# Mutating a minibinder against a Blepharisma autophagy-related protein

Our target was an autophagy-related protein from the ciliate Blepharisma stoltei. Its binding site combined an exposed strand edge with neighbouring helices that offered aromatic and charged side chains.

The target sequence: MSLDRSEIKKYKESTQFQVRKESYDKIMRENPGKYPCVIIKGNRCKYNIPTHKFALEGSMTVSCFLYTLRRYFKLSPKQGLYLYLCDTLPMLGAKISELHQRCSDEDGCLYFVLTNQEDKGAMSV

The starting binder, 64 residues long: MVLWGGSIMSKKEVEKEIKKTRKEIKEEKKKKNIDFEELKAMEFFLELLLHIHENKEKEREKKQ

A model of the two together, with the target as the first chain:
């Protein structure tokens, strides 16, 4: 599985841990009930999508987030859109608050890897 | 839903998408069999668009 942990590492190395943590703490203080989420393009992703930073409602599901991203990035229904977290595809019904509790980084952020293709998508599944 | 660090959308694109999304929400609410998950997702997207628009308006006012 070509998971893009190196892309997350590159992003994190661009700023010091304390700077990132202070930024994410500030976002959470200013936006109660929302969680910092960073979307990083996977290295095999065909889309030209720059890194985006969101504060997402804890009650938001993965399915709602994917819908929003399709609209925001203007992706057609034919274009695949997948978000990886902790090297897995989270369940569509999972809430951001639940994912944050299990999978947030030490700096307080959820790091998602965005790709146009599921890792097993070459198979007819 | 809040975006920080800048948006790829222009002000004109945001305004167009706000109008489109408001219409889609209004039409979905009129349906006999409402898809509540899709409606919720549309409302999150509208909130994002309004946030982006507000930030662009604040930036313009500071420059004037």

All the structures and effects on binding that follow were predicted by computation, and none was measured at the bench.

At the start, a short binder strand paired with the target's backbone at Lys53 and Ala55. The binder's first helix faced target Arg71 and Lys74, and its second lay along the target helix running from Cys64 to Tyr72. We will compare each mutant with the working design, the best one up to that point.

## M42V

M42V was expected to reduce affinity sharply. In the binder's second helix, Met42 had rested against target Tyr67; with valine, the binder could not be placed reliably. Valine is shorter and, being branched near the backbone, less suited to helices, so either reach or helix stability may have suffered.

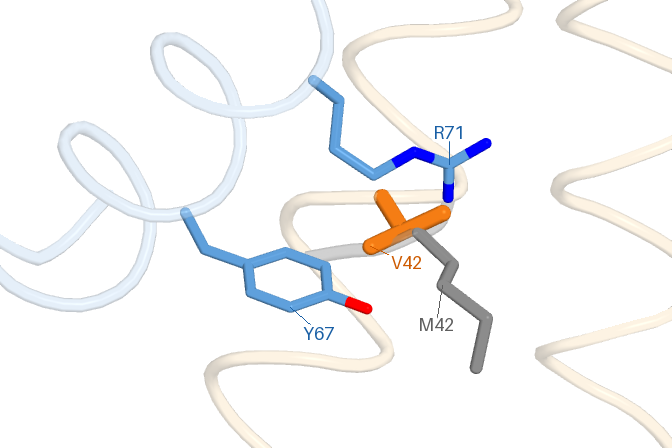
M42V, with the old side chain in gray, the new one in orange, and target Tyr67 and Arg71 in blue. Each close-up shows one of several predicted models, with close polar atoms joined by dashes; the discussion ignores those that don't recur across predictions.

## M1R and A41F

Pairing M1R with A41F left predicted affinity about the same. The binder's terminal Met1 had nestled among target Phe54, Leu56, Met60, Phe65 and Thr68, whereas arginine left this largely hydrophobic patch for Asn31. In the second helix, Phe41 kept alanine's contacts with target Cys64 and Tyr67 and added Ser63. Gains and losses may have cancelled, and neither mutation was kept.

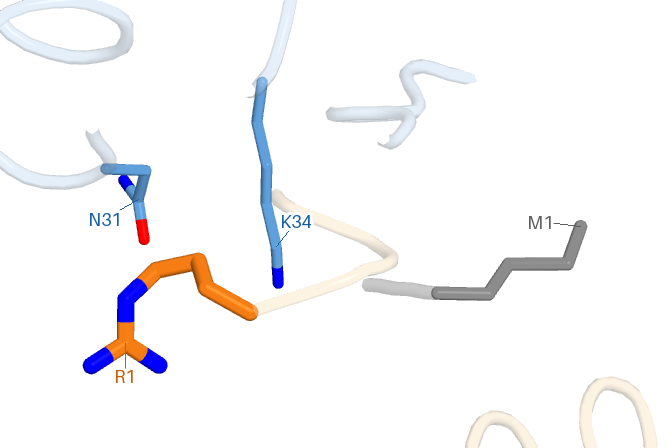
M1R near target Asn31 and Lys34, with the old binder laid onto the new pose.

## W4Y

W4Y, in the binder's strand, was expected to enhance affinity. Tyrosine gave up tryptophan's contacts with target Tyr24, Pro36, Phe54 and Ala55, but still touched Ile27 and Lys53 and preserved the backbone pairing. It also formed a hydrogen bond to target Asn31, suggesting that a well-placed polar group was worth more here than a larger ring. This mutant became the working design.

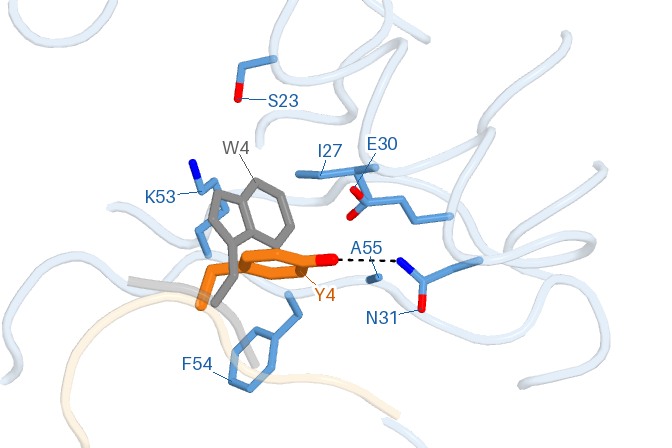
W4Y among target Ile27, Asn31, Lys53 and Phe54.

## Y4F and F45Q

For Y4F with F45Q, the expectation was a large reduction in affinity. The binder adopted a different pose: Phe4, lacking the hydroxyl that had bonded to target Asn31, moved to Phe54, Leu56, Thr68 and Tyr72. Binder position 45 traded target Thr68, Arg71 and Tyr72 for Tyr67, Arg70 and Pro77. Either mutation could have unsettled the original arrangement, and both were dropped.

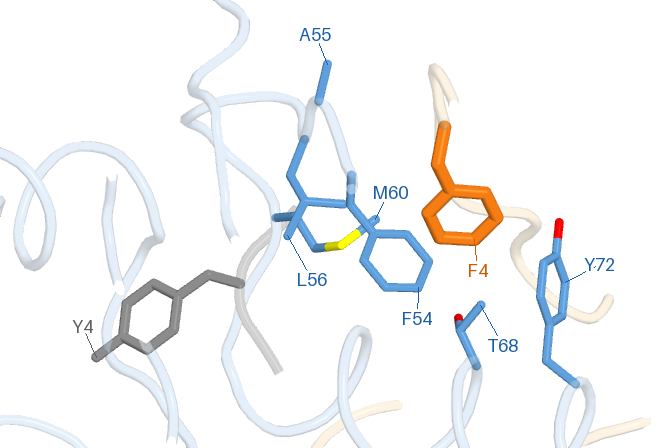
Y4F near target Phe54, Leu56, Thr68 and Tyr72, with the old binder superimposed on the new pose.

## G6K and E47D

Together, G6K and E47D were expected to enhance affinity. Binder position 6, in a loop, had no lasting target contact before or after. In the second helix, Asp47 remained near the negative charge of target Glu57, as glutamate had been. The shorter acid might have eased repulsion, but the contacts did not explain the gain or show which mutation mattered. Both joined W4Y in the working design.

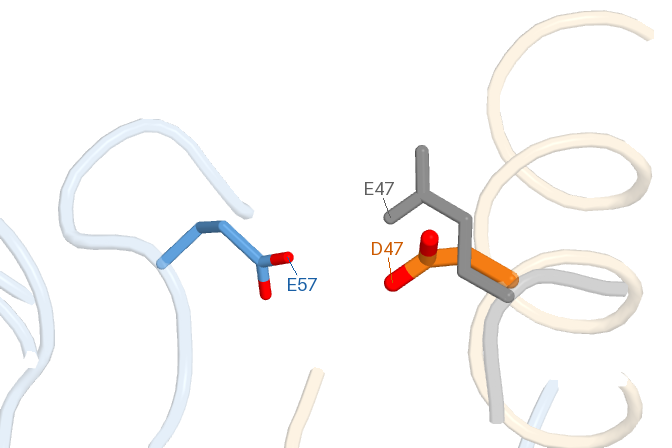
E47D beside target Glu57.

## F45Y

F45Y made no real difference to expected affinity. Either ring, projecting from the binder's second helix, lay against target Thr68, Arg71 and Tyr72. The added hydroxyl found no hydrogen-bond partner on the target, and Phe45 stayed.

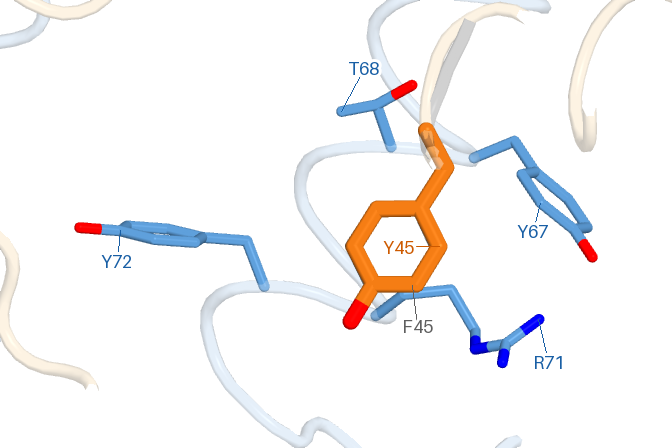
F45Y with target Tyr67, Thr68, Arg71 and Tyr72.

## G5T and F45Y

With G5T and F45Y combined, predicted affinity held level. Binder Gly5, just past the strand, had made no stable contact; threonine reached target His52 and Lys53 and hydrogen-bonded to the latter's backbone. Binder Tyr45 had the same neighbours as phenylalanine. The added contacts brought no evident benefit, so the working design stood.

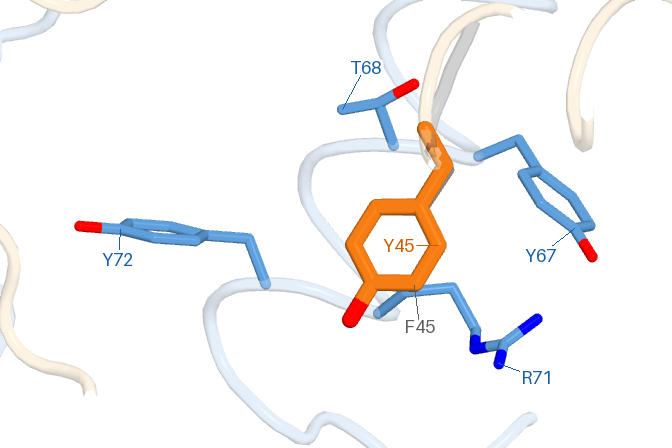
F45Y, made alongside G5T, facing target Thr68, Arg71 and Tyr72.

## F36Y and F45Y

The mutant carrying F36Y and F45Y was expected to leave affinity essentially unchanged. Position 36 in the binder's second helix did not engage the target with either ring, and Tyr45 again reproduced the old packing. Neither was carried forward.

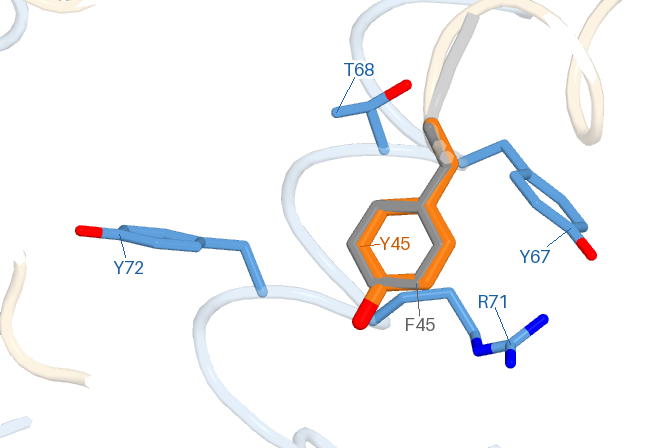
F45Y, made alongside F36Y, against target Thr68, Arg71 and Tyr72.

## M42V

M42V, now on the updated working design, was again expected to reduce affinity greatly. Where binder Met42 had met target Tyr67, valine left no dependable bound arrangement. The improvements elsewhere apparently could not compensate, and methionine remained.

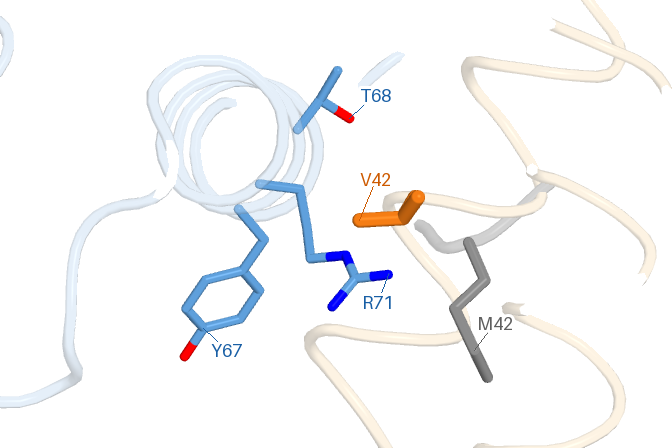
M42V near target Tyr67, Thr68 and Arg71.

## G5T

On its own, G5T had little effect on predicted affinity. Unlike glycine, binder Thr5 touched target His52 and Lys53 and bonded to the Lys53 backbone. Such a bond may merely replace one made with water, which could explain the flat result. Glycine was retained.

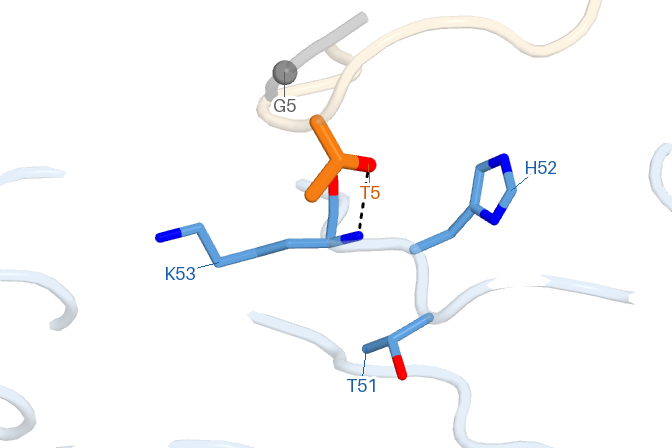
G5T beside target Thr51, His52 and Lys53.

## F44S

Expected affinity stayed about level with F44S. From the binder's second helix, Phe44 had covered target Glu57, Met60 and Cys64, while serine only grazed Met60, Cys64 and Thr68. Binder Lys40 lost touch with target Cys64, but binder Asp47 also no longer sat close to target Glu57. Perhaps the ring contributed little, or reduced repulsion offset its loss. The mutation was not kept.

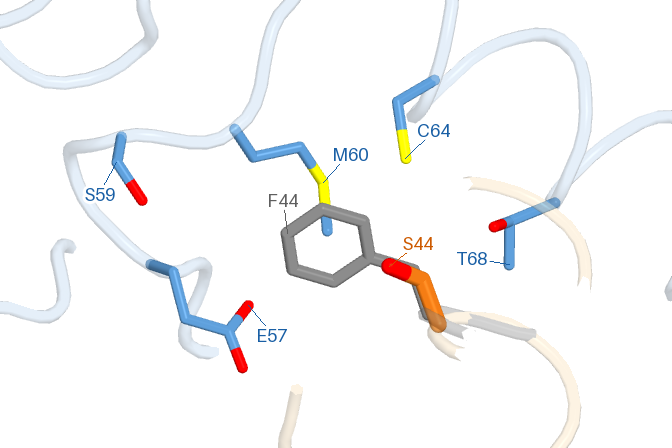
F44S with target Glu57, Met60, Cys64 and Thr68.

## G5T and F44S

Combining G5T with F44S was expected neither to enhance nor to reduce affinity appreciably. Binder Thr5 gained its contacts with target His52 and Lys53, and Ser44 gave up most of the ring's packing around target Met60 and Cys64. Mutations that were neutral apart were neutral together, and the working design was unchanged.

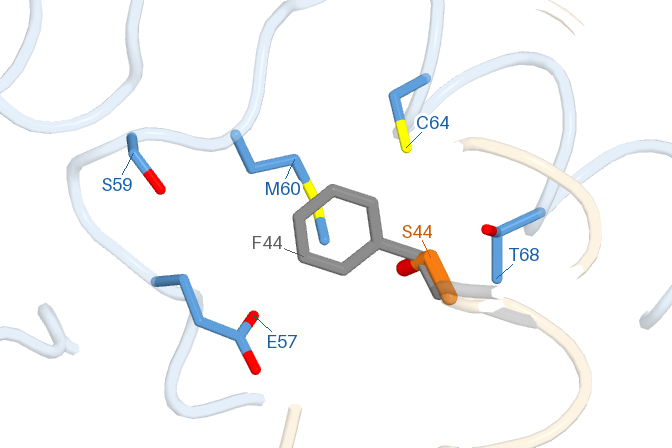
F44S, made alongside G5T, near target Glu57, Met60 and Cys64.

## L3F

L3F was expected to reduce affinity. In the binder's strand, Leu3 had leaned on target Phe54; phenylalanine kept that contact and added His52. Meanwhile binder Tyr4 picked up target Phe54, and binder Met1 lost target Phe65. The larger ring may have nudged the strand out of its best fit, and leucine stayed.

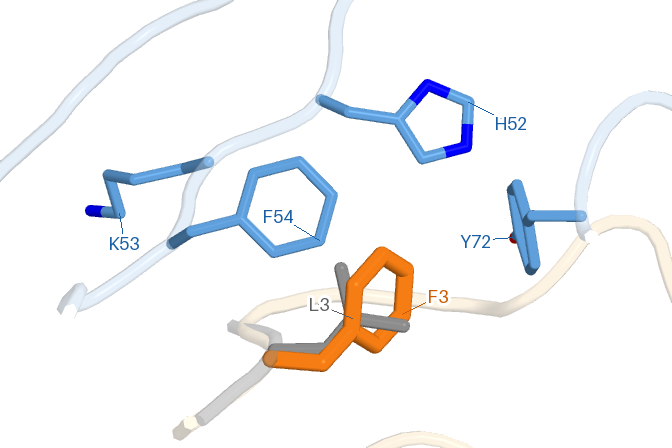
L3F among target His52, Lys53, Phe54 and Tyr72.

## Y4W

The reversion Y4W came with an expected reduction in affinity. Tryptophan regained target Phe54 and Ala55 and kept the backbone pairing, but the hydrogen bond to Asn31 disappeared. This supported the inference that the polar contact outweighed extra aromatic surface, and binder Tyr4 was retained.

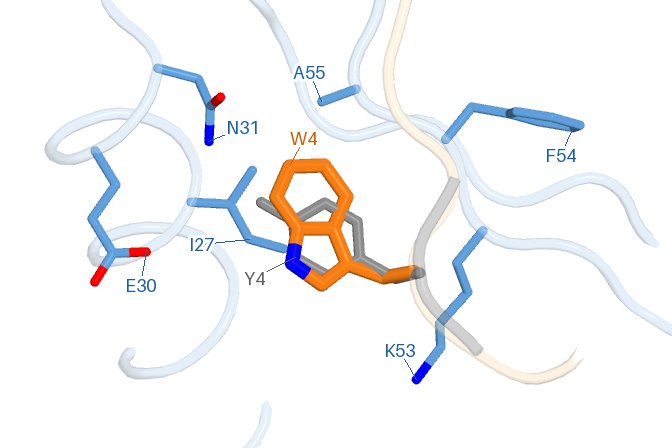
Y4W with target Ile27, Asn31, Lys53, Phe54 and Ala55.

## M1Y and A41V

M1Y with A41V was expected to reduce affinity substantially. Binder Tyr1 occupied methionine's patch and bonded to target Thr68, but lost the backbone hydrogen bond to Glu57. Binder Val41 kept target Tyr67 and lost Cys64. Farther away, binder Tyr4 lost its bond to target Asn31, and target Arg71 exchanged its salt bridge with binder Glu17 for one with Glu38. The interface seemed to have shifted, though neither mutation could be blamed alone. Both were discarded.

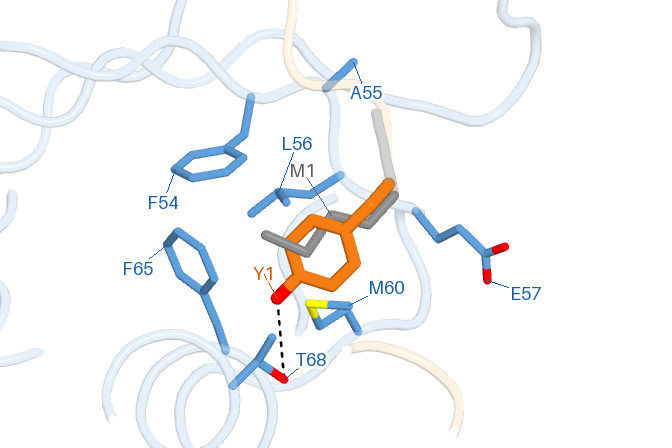
M1Y among target Phe54, Leu56, Glu57, Met60, Phe65 and Thr68.

## E17P

With E17P, affinity was expected to fall. Binder Glu17 had formed a salt bridge with target Arg71, while proline made no consistent contact. Binder Thr21 also lost its hydrogen bond to that arginine, and Glu13 its salt bridge to target Lys74. Proline cannot donate a backbone hydrogen bond, so it probably distorted the first helix besides removing a charge. Glutamate stayed.

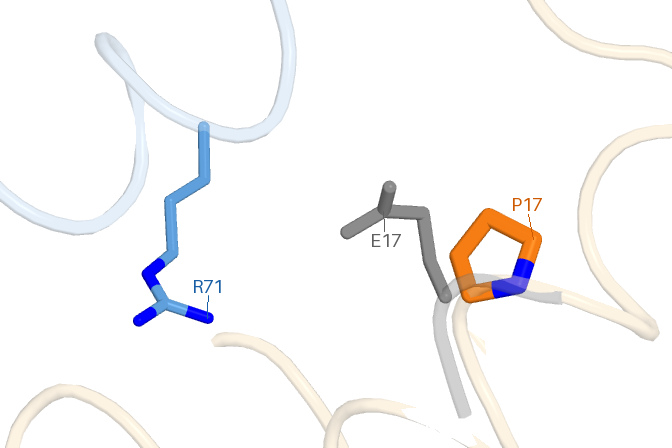
E17P opposite target Arg71.

## Y4W and F44D

A steep reduction in affinity was expected from Y4W with F44D. Binder Trp4 spread over more surface but lacked the bond to target Asn31, and Asp44 only brushed target Met60, Cys64 and Thr68. Y4W alone had cost less, so aspartate probably added to the damage. Since serine was tolerated there, a negative charge near target Glu57 was a likelier cause than the missing ring. The mutant was set aside.

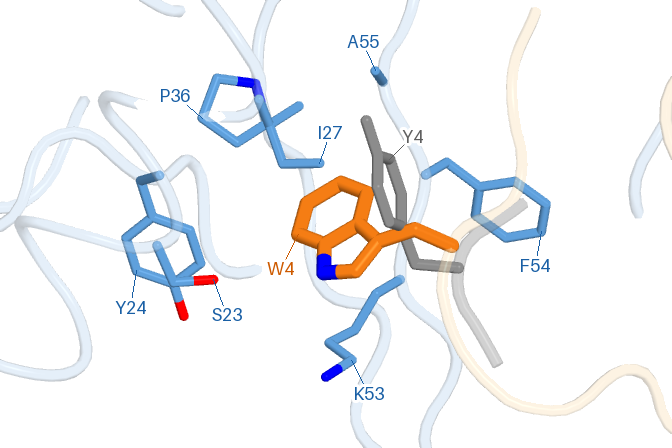
Y4W, made alongside F44D, among target Tyr24, Ile27, Pro36, Lys53 and Phe54.

## V2I

V2I left expected affinity much as it was. Isoleucine kept valine's backbone hydrogen bond with target Ala55 and added some packing on that residue. This strand position seemed to work mainly through its backbone, and valine remained.

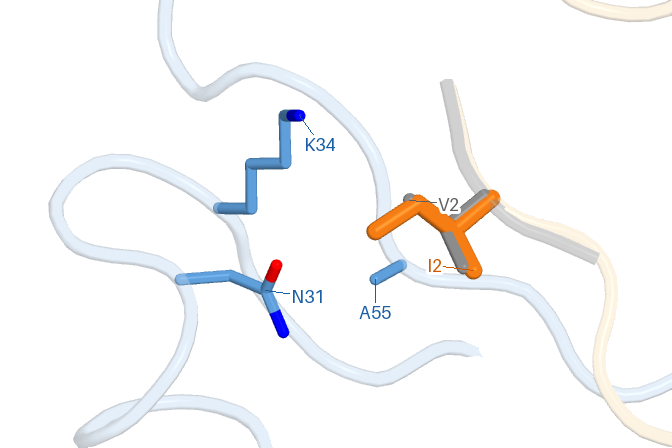
V2I near target Asn31, Lys34 and Ala55.

## W4Y, G6K and E47D together

The best design overall carried W4Y, G6K and E47D, which together were expected to enhance affinity greatly over the start.

Its sequence: MVLYGKSIMSKKEVEKEIKKTRKEIKEEKKKKNIDFEELKAMEFFLDLLLHIHENKEKEREKKQ

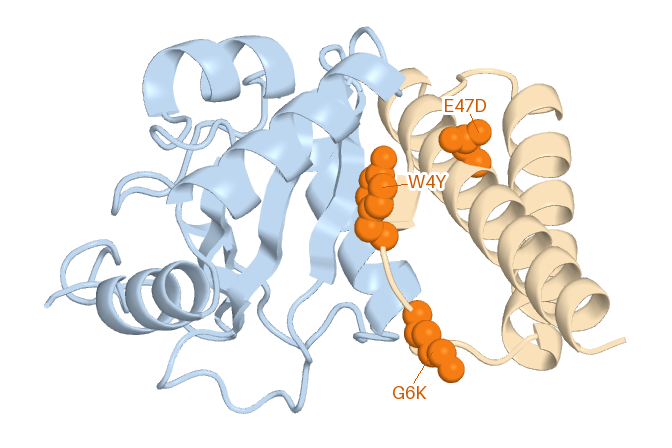
The final complex, with the target in pale blue, the binder in pale orange and the mutated side chains as orange spheres.

So what did this target want? The predictions favored a binder strand paired with target Lys53 and Ala55, with tyrosine at position 4 reaching target Asn31 and leucine rather than phenylalanine at position 3. Binder Met1 filled the adjoining hydrophobic patch, although its contribution was never isolated. They also favored an unbroken first helix offering Glu13, Glu17, Thr21 and Glu24 to target Arg71 and Lys74.

In the binder's second helix, the predictions favored methionine at 42 against target Tyr67 and accepted either phenylalanine or tyrosine at 45. Binder Lys6 and Asp47 helped as a pair, for unclear reasons, and position 44 tolerated serine. The choices to avoid were valine at 42, proline at 17, tryptophan at 4 and probably aspartate at 44, along with the pairs Y4F with F45Q and M1Y with A41V. Simply touching more of the target did not reliably enhance predicted affinity.